# Side-chain changes in a minibinder against a DUF1450 domain-containing protein

The target was a DUF1450 domain-containing protein from *Peribacillus*.

Target sequence: MMKNLLSKVFSKKAKIQIEFCQNNLDRFLNEQTVADYGKFLTNPRIQYKEYECLSECKLCKKTPYAKVNGHVLSGKDSQDLLNKLHDELK

Starting binder sequence: MSEEDAFEIISYLERLKAVEDRREFIRLMKRLLKLLLILAEIDPMVRRVFGSAAFVYYSIKNSDSEPSRFRNRLQFIINFVRNYWLN

The two are predicted to dock like this:
Amino acid sequence: MMKNLLSKVFSKKAKIQIEFCQNNLDRFLNEQTVADYGKFLTNPRIQYKEYECLSECKLCKKTPYAKVNGHVLSGKDSQDLLNKLHDELK
Amino acid sequence: MSEEDAFEIISYLERLKAVEDRREFIRLMKRLLKLLLILAEIDPMVRRVFGSAAFVYYSIKNSDSEPSRFRNRLQFIINFVRNYWLN
């Protein structure tokens, strides 16, 4: 059996829930990263939601963040957060 | 993408900035995504526009937000299209 075929059969991974705070996105997203976030979110494994308040008000003003399967993930800027989000799909 | 296509995309995005009805905004965003996929087959740089538009689409679909919240994100897309294809 080809390794490529076996990889496809065994790489059926569970969906990942990603939640963003809208005010956090507004504060930290920029023109340079917005397209890359959009492309990332087209991944069919991702369950995506945005809320006005994600109950992390202290983080919301300080750094870009998301909740991944309920766990807080933050980055020093929007690109750093995106890189960490990509790692969650690995 | 031709300059004519770029003007049409910008016009479409400017229309979206004026839409107040949430359901209509979502419908128009979905149509825009379909058009951008077709254009991206011809011009790979349109994939950048598609990504940005997809972000707006998923954002409003998966929130209770009104369309007006996304005016700045739509303006980012307009600026990119204008600067890349019409500059």

All structures and binding outcomes described here were computational predictions, and none came from an experiment.

## 1. Arg48→Trp and Ala54→Asp

With Arg48→Trp and Ala54→Asp, the binder's predicted engagement with the target faded. Both positions lay in binder helix 3, where Arg48 had grazed target Gln32 and Ala35, and Ala54 had just reached target Gly38. The variant could not be placed reliably on the target. Either the bulky indole or a carboxylate near the target helix may have been responsible. The starting design remained the template, the sequence on which further changes were made.

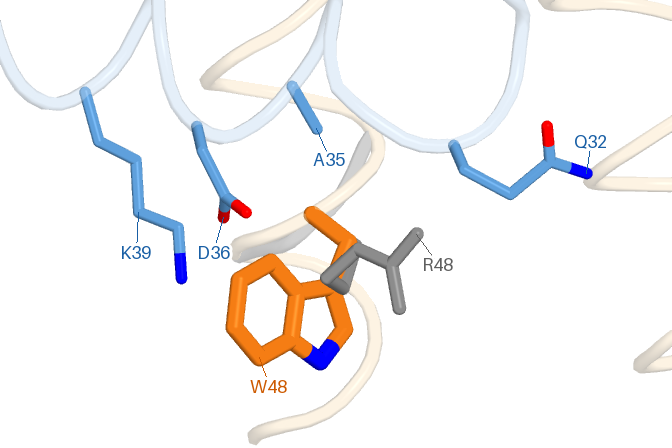
Arg48→Trp is overlaid on the template's pose near target Gln32, Ala35, Asp36 and Lys39, with the old side chain gray, the new one orange and target residues blue. Each close-up shows one of several predicted models, with close polar atoms joined by dashes; a bond that most other predictions lack is treated as absent in the text.

## 2. Asn62→Lys and Phe76→Asn

When Asn62→Lys and Phe76→Asn were tried, modelled binding dropped. In the template, Asn62 of helix 3 rested against target Tyr48 and shared a main-chain hydrogen bond with target Glu50, while Phe76 of helix 4 lay against target Glu31. No dependable complex emerged, and with two contact sites altered together, neither change could be assigned the loss.

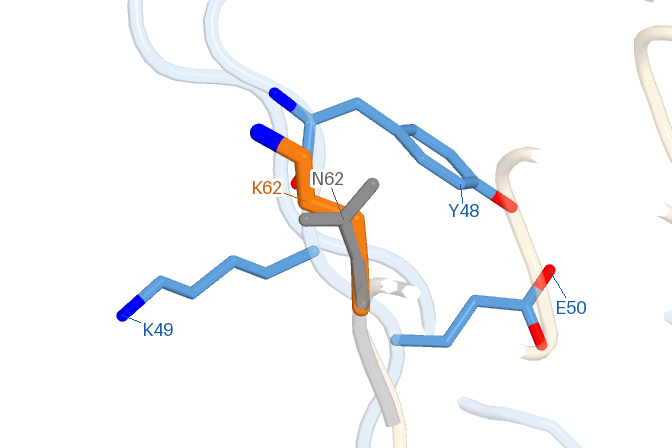
Asn62→Lys is overlaid on the template's pose beside target Tyr48, Lys49 and Glu50.

## 3. Gly51→Phe

The predicted affinity conferred by Gly51→Phe far exceeded that of the template. Lacking a side chain, Gly51 in binder helix 3 had scarcely reached Ala35, Gly38 and Lys39 on the facing target helix. The phenyl ring settled against all three and against target Thr42, probably filling the hollow left by the target's own glycine. Nearby, binder Arg48 gained contact with target Ala35, and binder Ser52 met target Val34 and hydrogen-bonded to the Ala35 backbone. This variant became the template.

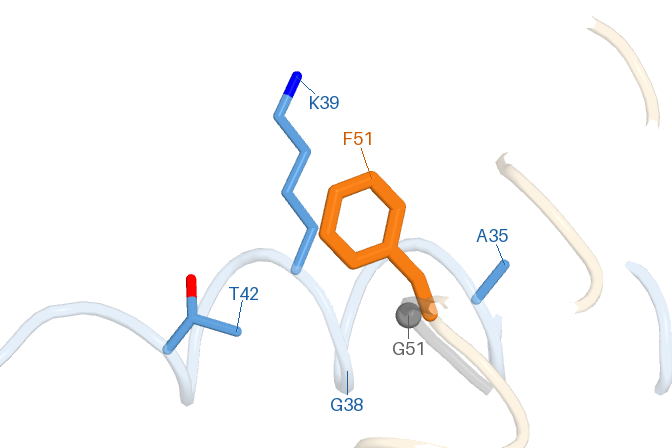
Gly51→Phe is shown with target Ala35, Gly38, Lys39 and Thr42.

## 4. Asn62→Tyr

The Asn62→Tyr variant's computed engagement with the target fell sharply. The binder adopted a different pose, in which Tyr62 lay against target Lys39 and the former contacts with target Tyr48 and Glu50 were absent. A large ring may not have fitted where the two backbones approached closely enough to hydrogen-bond.

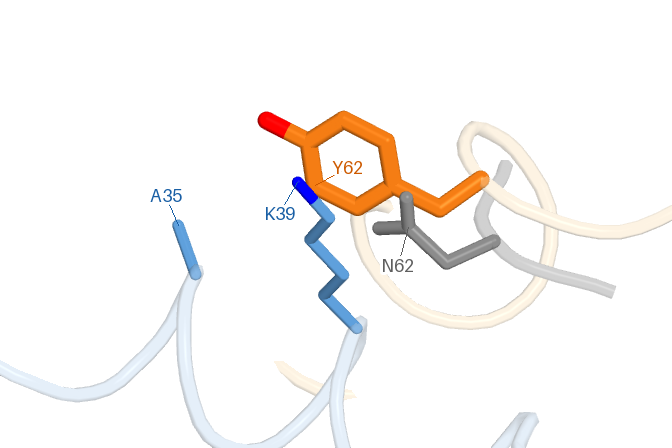
Asn62→Tyr is shown near target Ala35 and Lys39, with the template laid onto the new pose.

## 5. Ser52→Gln and Asn62→Lys

Ser52→Gln was tried with Asn62→Lys, and binding dropped steeply in the model. The small Ser52 had fitted against target Val34 and bonded to the Ala35 backbone, and Asn62 had adjoined the target strand at Tyr48 and Glu50. The variant had no credible bound arrangement. Either longer side chain could have crowded a close-fitting site.

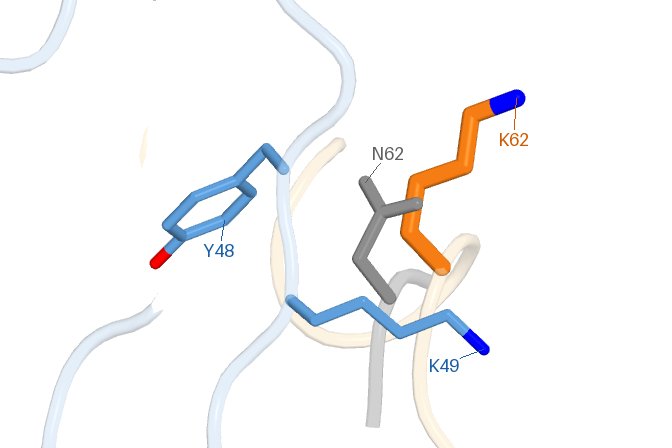
Asn62→Lys is superimposed on the template's pose beside target Tyr48 and Lys49.

## 6. Phe55→Asn and Phe76→Lys

The affinity expected from Phe55→Asn and Phe76→Lys trailed far behind that of the template. Phe55, in binder helix 3, had occupied a largely hydrophobic patch formed by target Leu25, Leu29, Val34, Tyr37, Gly38 and Leu41. Phe76 had covered the target loop at Leu29, Asn30 and Glu31. Polar replacements presumably sacrificed much of this nonpolar burial, and no reliable pose remained.

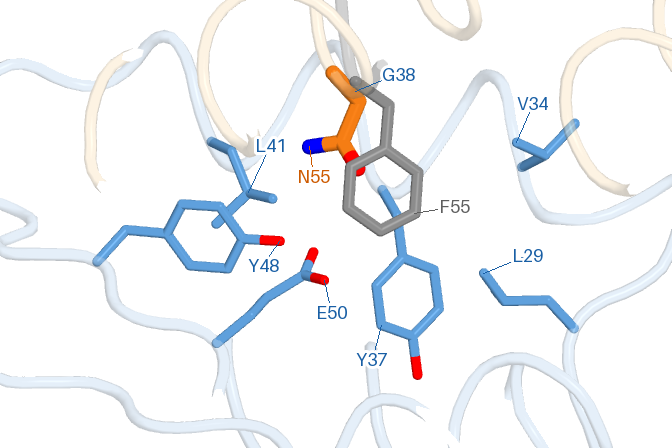
Phe55→Asn is overlaid on the template's pose among target Leu29, Val34, Tyr37, Gly38 and Leu41.

## 7. Phe51→Trp and Ser63→Tyr

With Phe51→Trp and Ser63→Tyr, predicted engagement weakened greatly. Phe51 had fitted the target helix between Ala35 and Thr42, and Ser63, in a binder loop, had touched target Glu50. Both changes added bulk, so either might have obstructed the interface, but the variant's placement was too uncertain to tell.

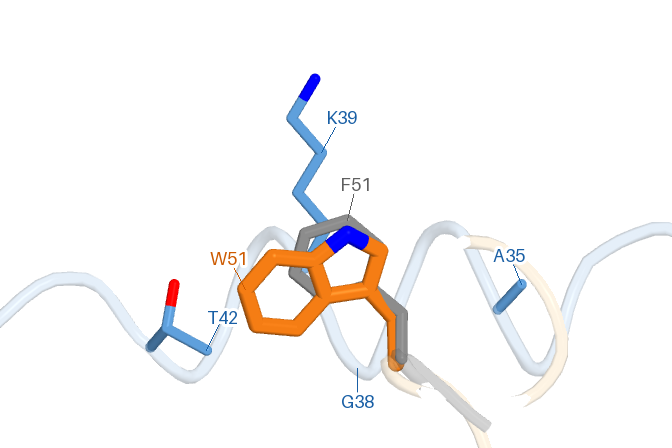
Phe51→Trp is overlaid on the template's pose beside target Ala35, Gly38, Lys39 and Thr42.

## 8. Phe76→Asn

Phe76→Asn was tried alone, and modelled binding fell heavily. Without the ring that had lain across target Leu29, Asn30 and Glu31, the binder found no well-defined position. This isolated position 76 as important and suggested that a short amide could not replace a broad nonpolar face against that loop.

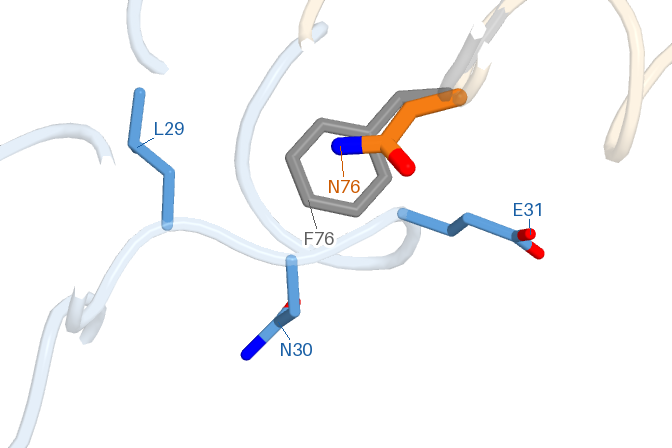
Phe76→Asn is superimposed on the template's pose beside target Leu29, Asn30 and Glu31.

## 9. Asn79→Lys

The computed affinity of Asn79→Lys lay far below that of the template. Asn79, in binder helix 4, had only brushed target Glu31. A lysine might have been expected to pair with that glutamate, but the pose changed and Lys79 formed a salt bridge with target Glu52. The slight original contact did not explain so large a loss.

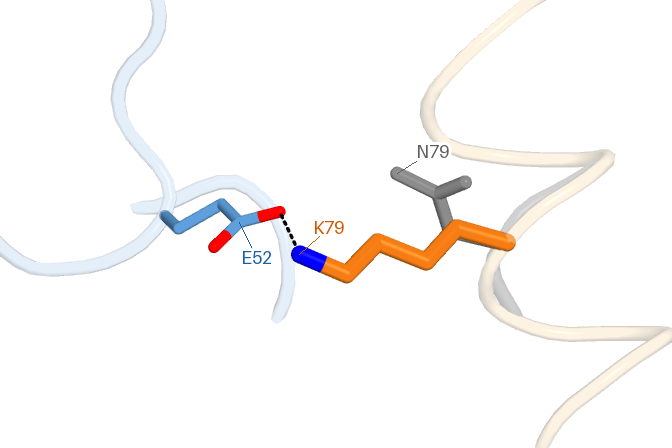
Asn79→Lys is shown with target Glu52, with the template laid onto the new pose.

## 10. Phe55→Ala and Phe76→Ile

The variant carrying Phe55→Ala and Phe76→Ile was predicted to engage the target much more weakly. It yielded no trustworthy complex, although both replacements were nonpolar. Alanine probably could not fill the patch around target Val34 and Leu41, and branched isoleucine may have fitted the target loop poorly. Hydrophobic character alone seemed insufficient at one or both sites.

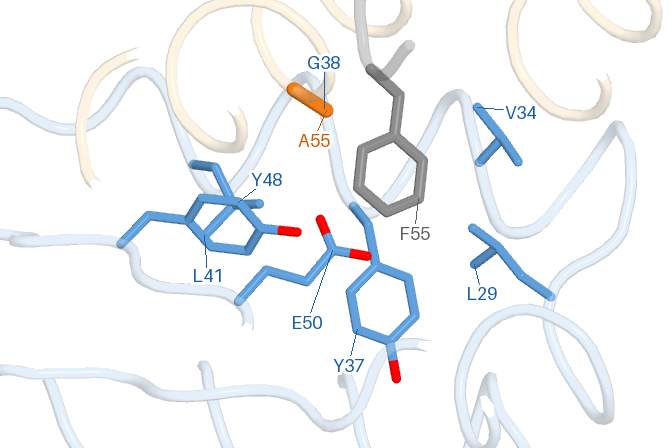
Phe55→Ala is shown with target Leu29, Val34, Tyr37, Gly38, Leu41 and Tyr48.

## 11. Phe76→Asp

When Phe76→Asp was tried, computed binding dropped severely. No convincing pose was obtained. Like asparagine, aspartate removed the ring from target Leu29, Asn30 and Glu31, which was the likeliest shared cause. Its negative charge may also have repelled Glu31.

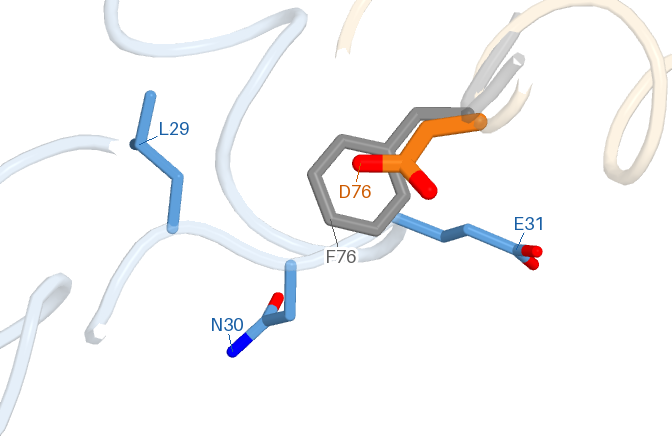
Phe76→Asp is overlaid on the template's pose beside target Leu29, Asn30 and Glu31.

## 12. Asn62→Leu

The predicted affinity conferred by Asn62→Leu trailed that of the template. Leucine kept the contact with target Tyr48 but lost the main-chain hydrogen bond to target Glu50. The penalty was smaller than for tyrosine, consistent with a side chain that disturbed the meeting of the backbones without displacing the binder.

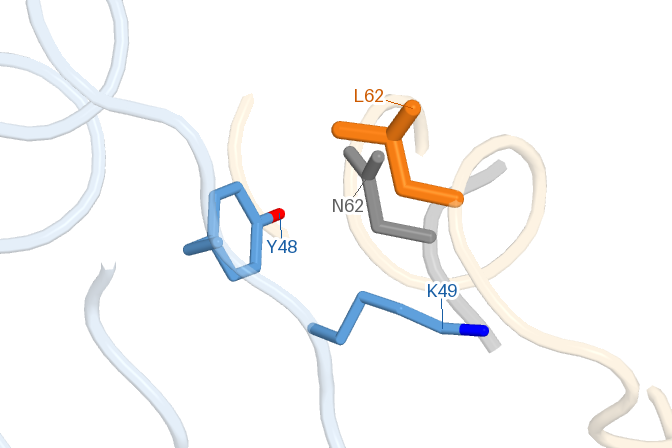
Asn62→Leu is shown with target Tyr48 and Lys49.

## 13. Asn79→Leu

The Asn79→Leu variant's modelled engagement faded drastically. It could not be positioned with any certainty, even though Asn79 had made only marginal contact with target Glu31. A charged and a nonpolar replacement had now both been costly here, for reasons the contacts did not reveal.

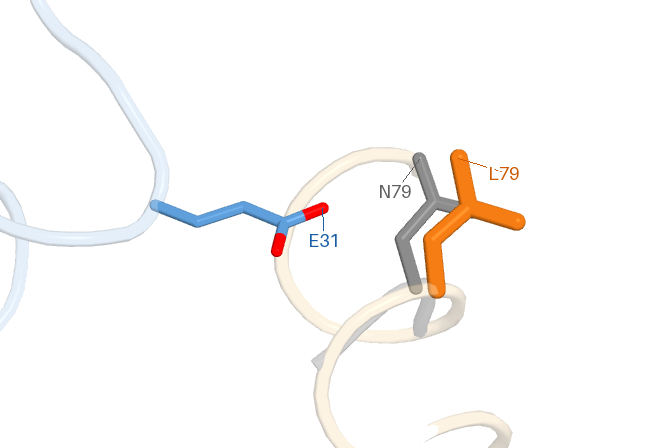
Asn79→Leu is superimposed on the template's pose beside target Glu31.

## 14. Arg47→Glu and Asn62→Gly

Arg47→Glu and Asn62→Gly were tried together, and predicted binding rose. Position 47, in binder helix 3, made no persistent target contact before or after. Gly62 gave up the contact with target Tyr48 but, unlike leucine, preserved the main-chain bond to target Glu50. Binder Tyr58 also lost its packing against Tyr48, and binder Ser59 its hydrogen bond to it.

The backbone bond therefore appeared to matter more than side-chain packing at position 62. The contacts did not explain the gain itself, which could have come from either change. Both were carried into the new template.

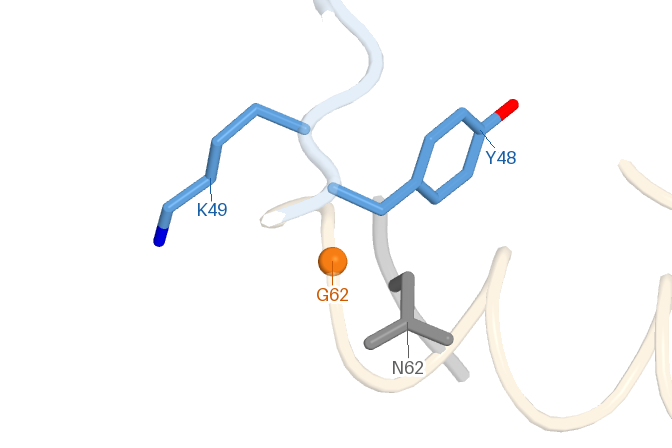
Asn62→Gly is shown with target Tyr48 and Lys49.

## 15. Phe51→Tyr and Phe70→Tyr

The affinity expected from Phe51→Tyr and Phe70→Tyr fell short of the template's. Tyr51 retained the contacts with target Ala35, Gly38, Lys39 and Thr42, and position 70 in helix 4 still only skimmed target Gln22 and Glu50. Elsewhere, binder Phe55 reached target Phe20, while binder Arg69 lost its hydrogen bond to the Gln22 backbone. Either added hydroxyl may have subtly shifted the fit.

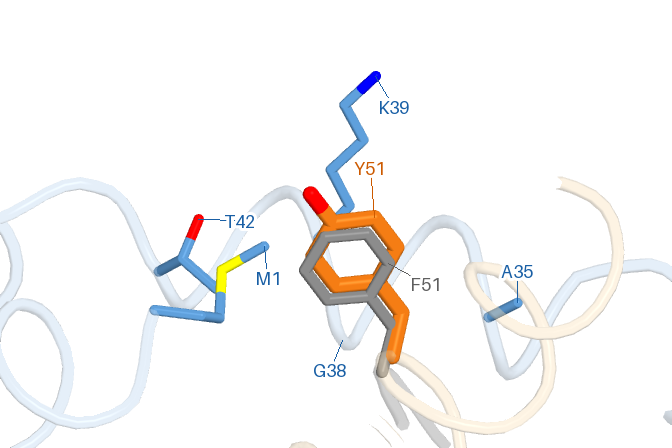
Phe51→Tyr is shown with target Ala35, Gly38, Lys39 and Thr42.

## 16. Tyr58→Arg and Arg73→Lys

With Tyr58→Arg and Arg73→Lys, predicted engagement intensified. Tyr58, in binder helix 3, had leaned on target Leu41 and Thr42. Arg58 instead hydrogen-bonded to the backbones of target Leu41 and Ile46 and lay against target Tyr48. In helix 4, Lys73 kept arginine's contact with target Leu29 and its salt bridge to target Glu50. Binder Phe55 also gained contact with target Phe20.

Arginine's long reach and hydrogen-bond donors suit exposed backbone carbonyls, which offered a plausible explanation, although neither change was tested alone. The pair entered the template.

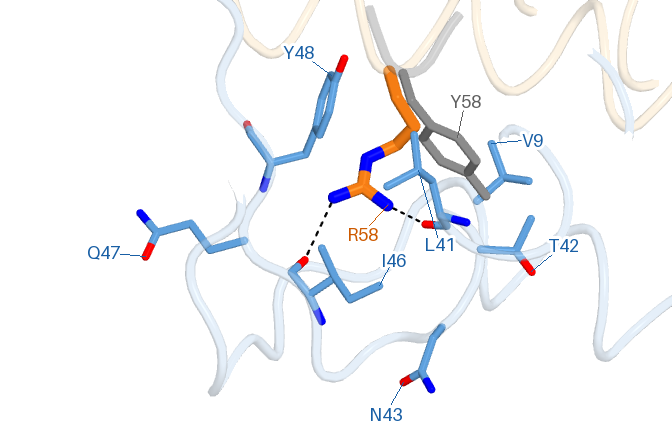
Tyr58→Arg is shown with target Leu41, Thr42, Ile46 and Tyr48.

## 17. Phe55→Arg and Arg69→Lys

When Phe55→Arg and Arg69→Lys were tried, modelled binding fell steeply. The first change put a charge where a ring had filled the target's hydrophobic patch. The second shortened a helix 4 residue that had hydrogen-bonded to target Gln22 and Asn23 and paired with target Asp26, a network that lysine might not sustain. Either could have accounted for the lack of a reliable complex.

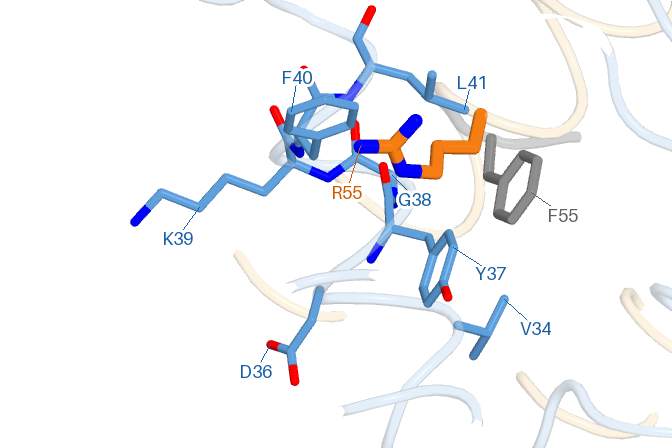
Phe55→Arg is overlaid on the template's pose near target Val34, Tyr37, Gly38 and Leu41.

## 18. Lys30→Ile

The computed affinity conferred by Lys30→Ile roughly equalled that of the template. Neither residue at this position in binder helix 2 made lasting contact with the target, which probably explained the indifference to losing a charge. The change was not retained.

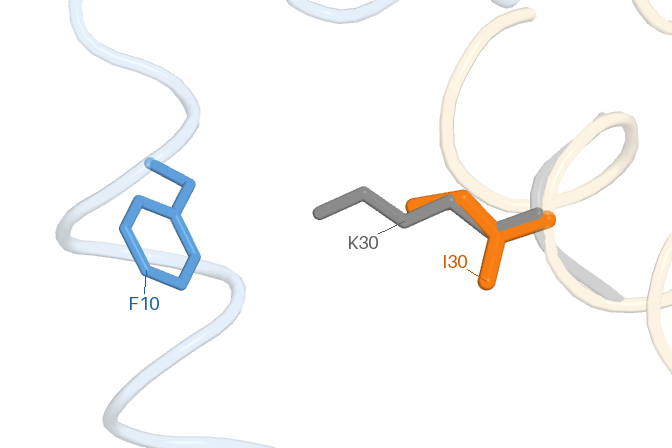
Lys30→Ile is shown with target Phe10.

## 19. Tyr57→Phe and Ser63→Asp

With Tyr57→Phe and Ser63→Asp, expected engagement diminished greatly. Position 57 in helix 3 had no consistent target contact in either form. Ser63 had rested against target Glu50, whereas Asp63 hardly reached Glu50 or Gln22, possibly because the carboxylates repelled each other. Binder Phe51 lost contact with target Ala35, and binder Phe55 with target Phe20 and Leu25. A new hydrogen bond from binder Ser59 to target Tyr48 and a contact between binder Asn72 and target Asp26 apparently did not compensate. An indirect effect of Tyr57→Phe could not be excluded.

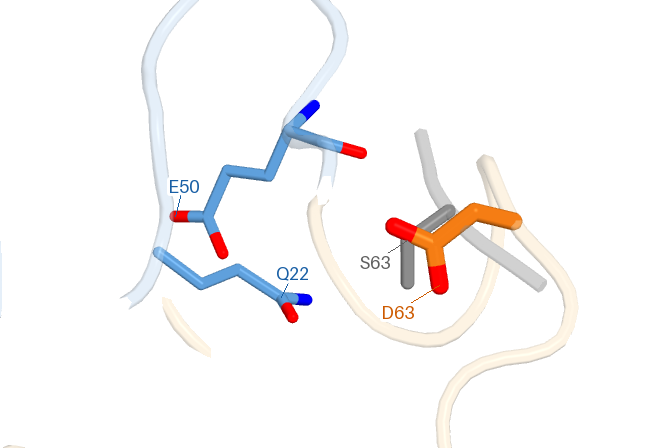
Ser63→Asp is shown with target Gln22 and Glu50.

## The final design and the target's preferences

The best design was the template from trial 16, which carried Arg47→Glu, Gly51→Phe, Tyr58→Arg, Asn62→Gly and Arg73→Lys. Its predicted binding far surpassed that of the starting design, and its interface was modelled with confidence.

Final binder sequence: MSEEDAFEIISYLERLKAVEDRREFIRLMKRLLKLLLILAEIDPMVERVFFSAAFVYRSIKGSDSEPSRFRNKLQFIINFVRNYWLN

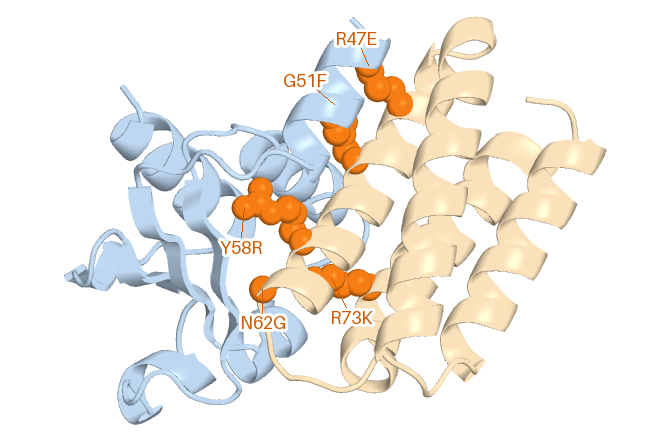
The final complex is shown with the target pale blue, the binder pale orange and the side chains that differ from the start as orange spheres.

The predictions favored phenylalanine at binder positions 51, 55 and 76. Phe51 covered the target helix around Gly38, Phe55 filled the hydrophobic patch that included target Leu25, Val34, Tyr37 and Leu41, and Phe76 lay across the target loop from Leu29 to Glu31. Single changes supported positions 51 and 76, whereas position 55 was only altered alongside another.

Around these rings, the favored design made polar contacts, often to the target backbone. It had a small Ser52 bonded to target Ala35, a long Arg58 reaching target Leu41 and Ile46, and Gly62, which like asparagine allowed the main-chain bond to target Glu50. Binder Ser59 and Ser63 also met Glu50, and binder Ser65 bonded to target Gln22. The basic binder residues Arg48, Arg69 and Lys73 paired with target Asp36, Asp26 and Glu50, respectively.

The predictions disfavored short polar or acidic residues at binder position 76, leucine or tyrosine at 62, and both replacements tried for Asn79. On the less specific evidence of paired changes, they also argued against replacing Phe55, enlarging Phe51 or Ser52, and placing bulk or negative charge at position 63.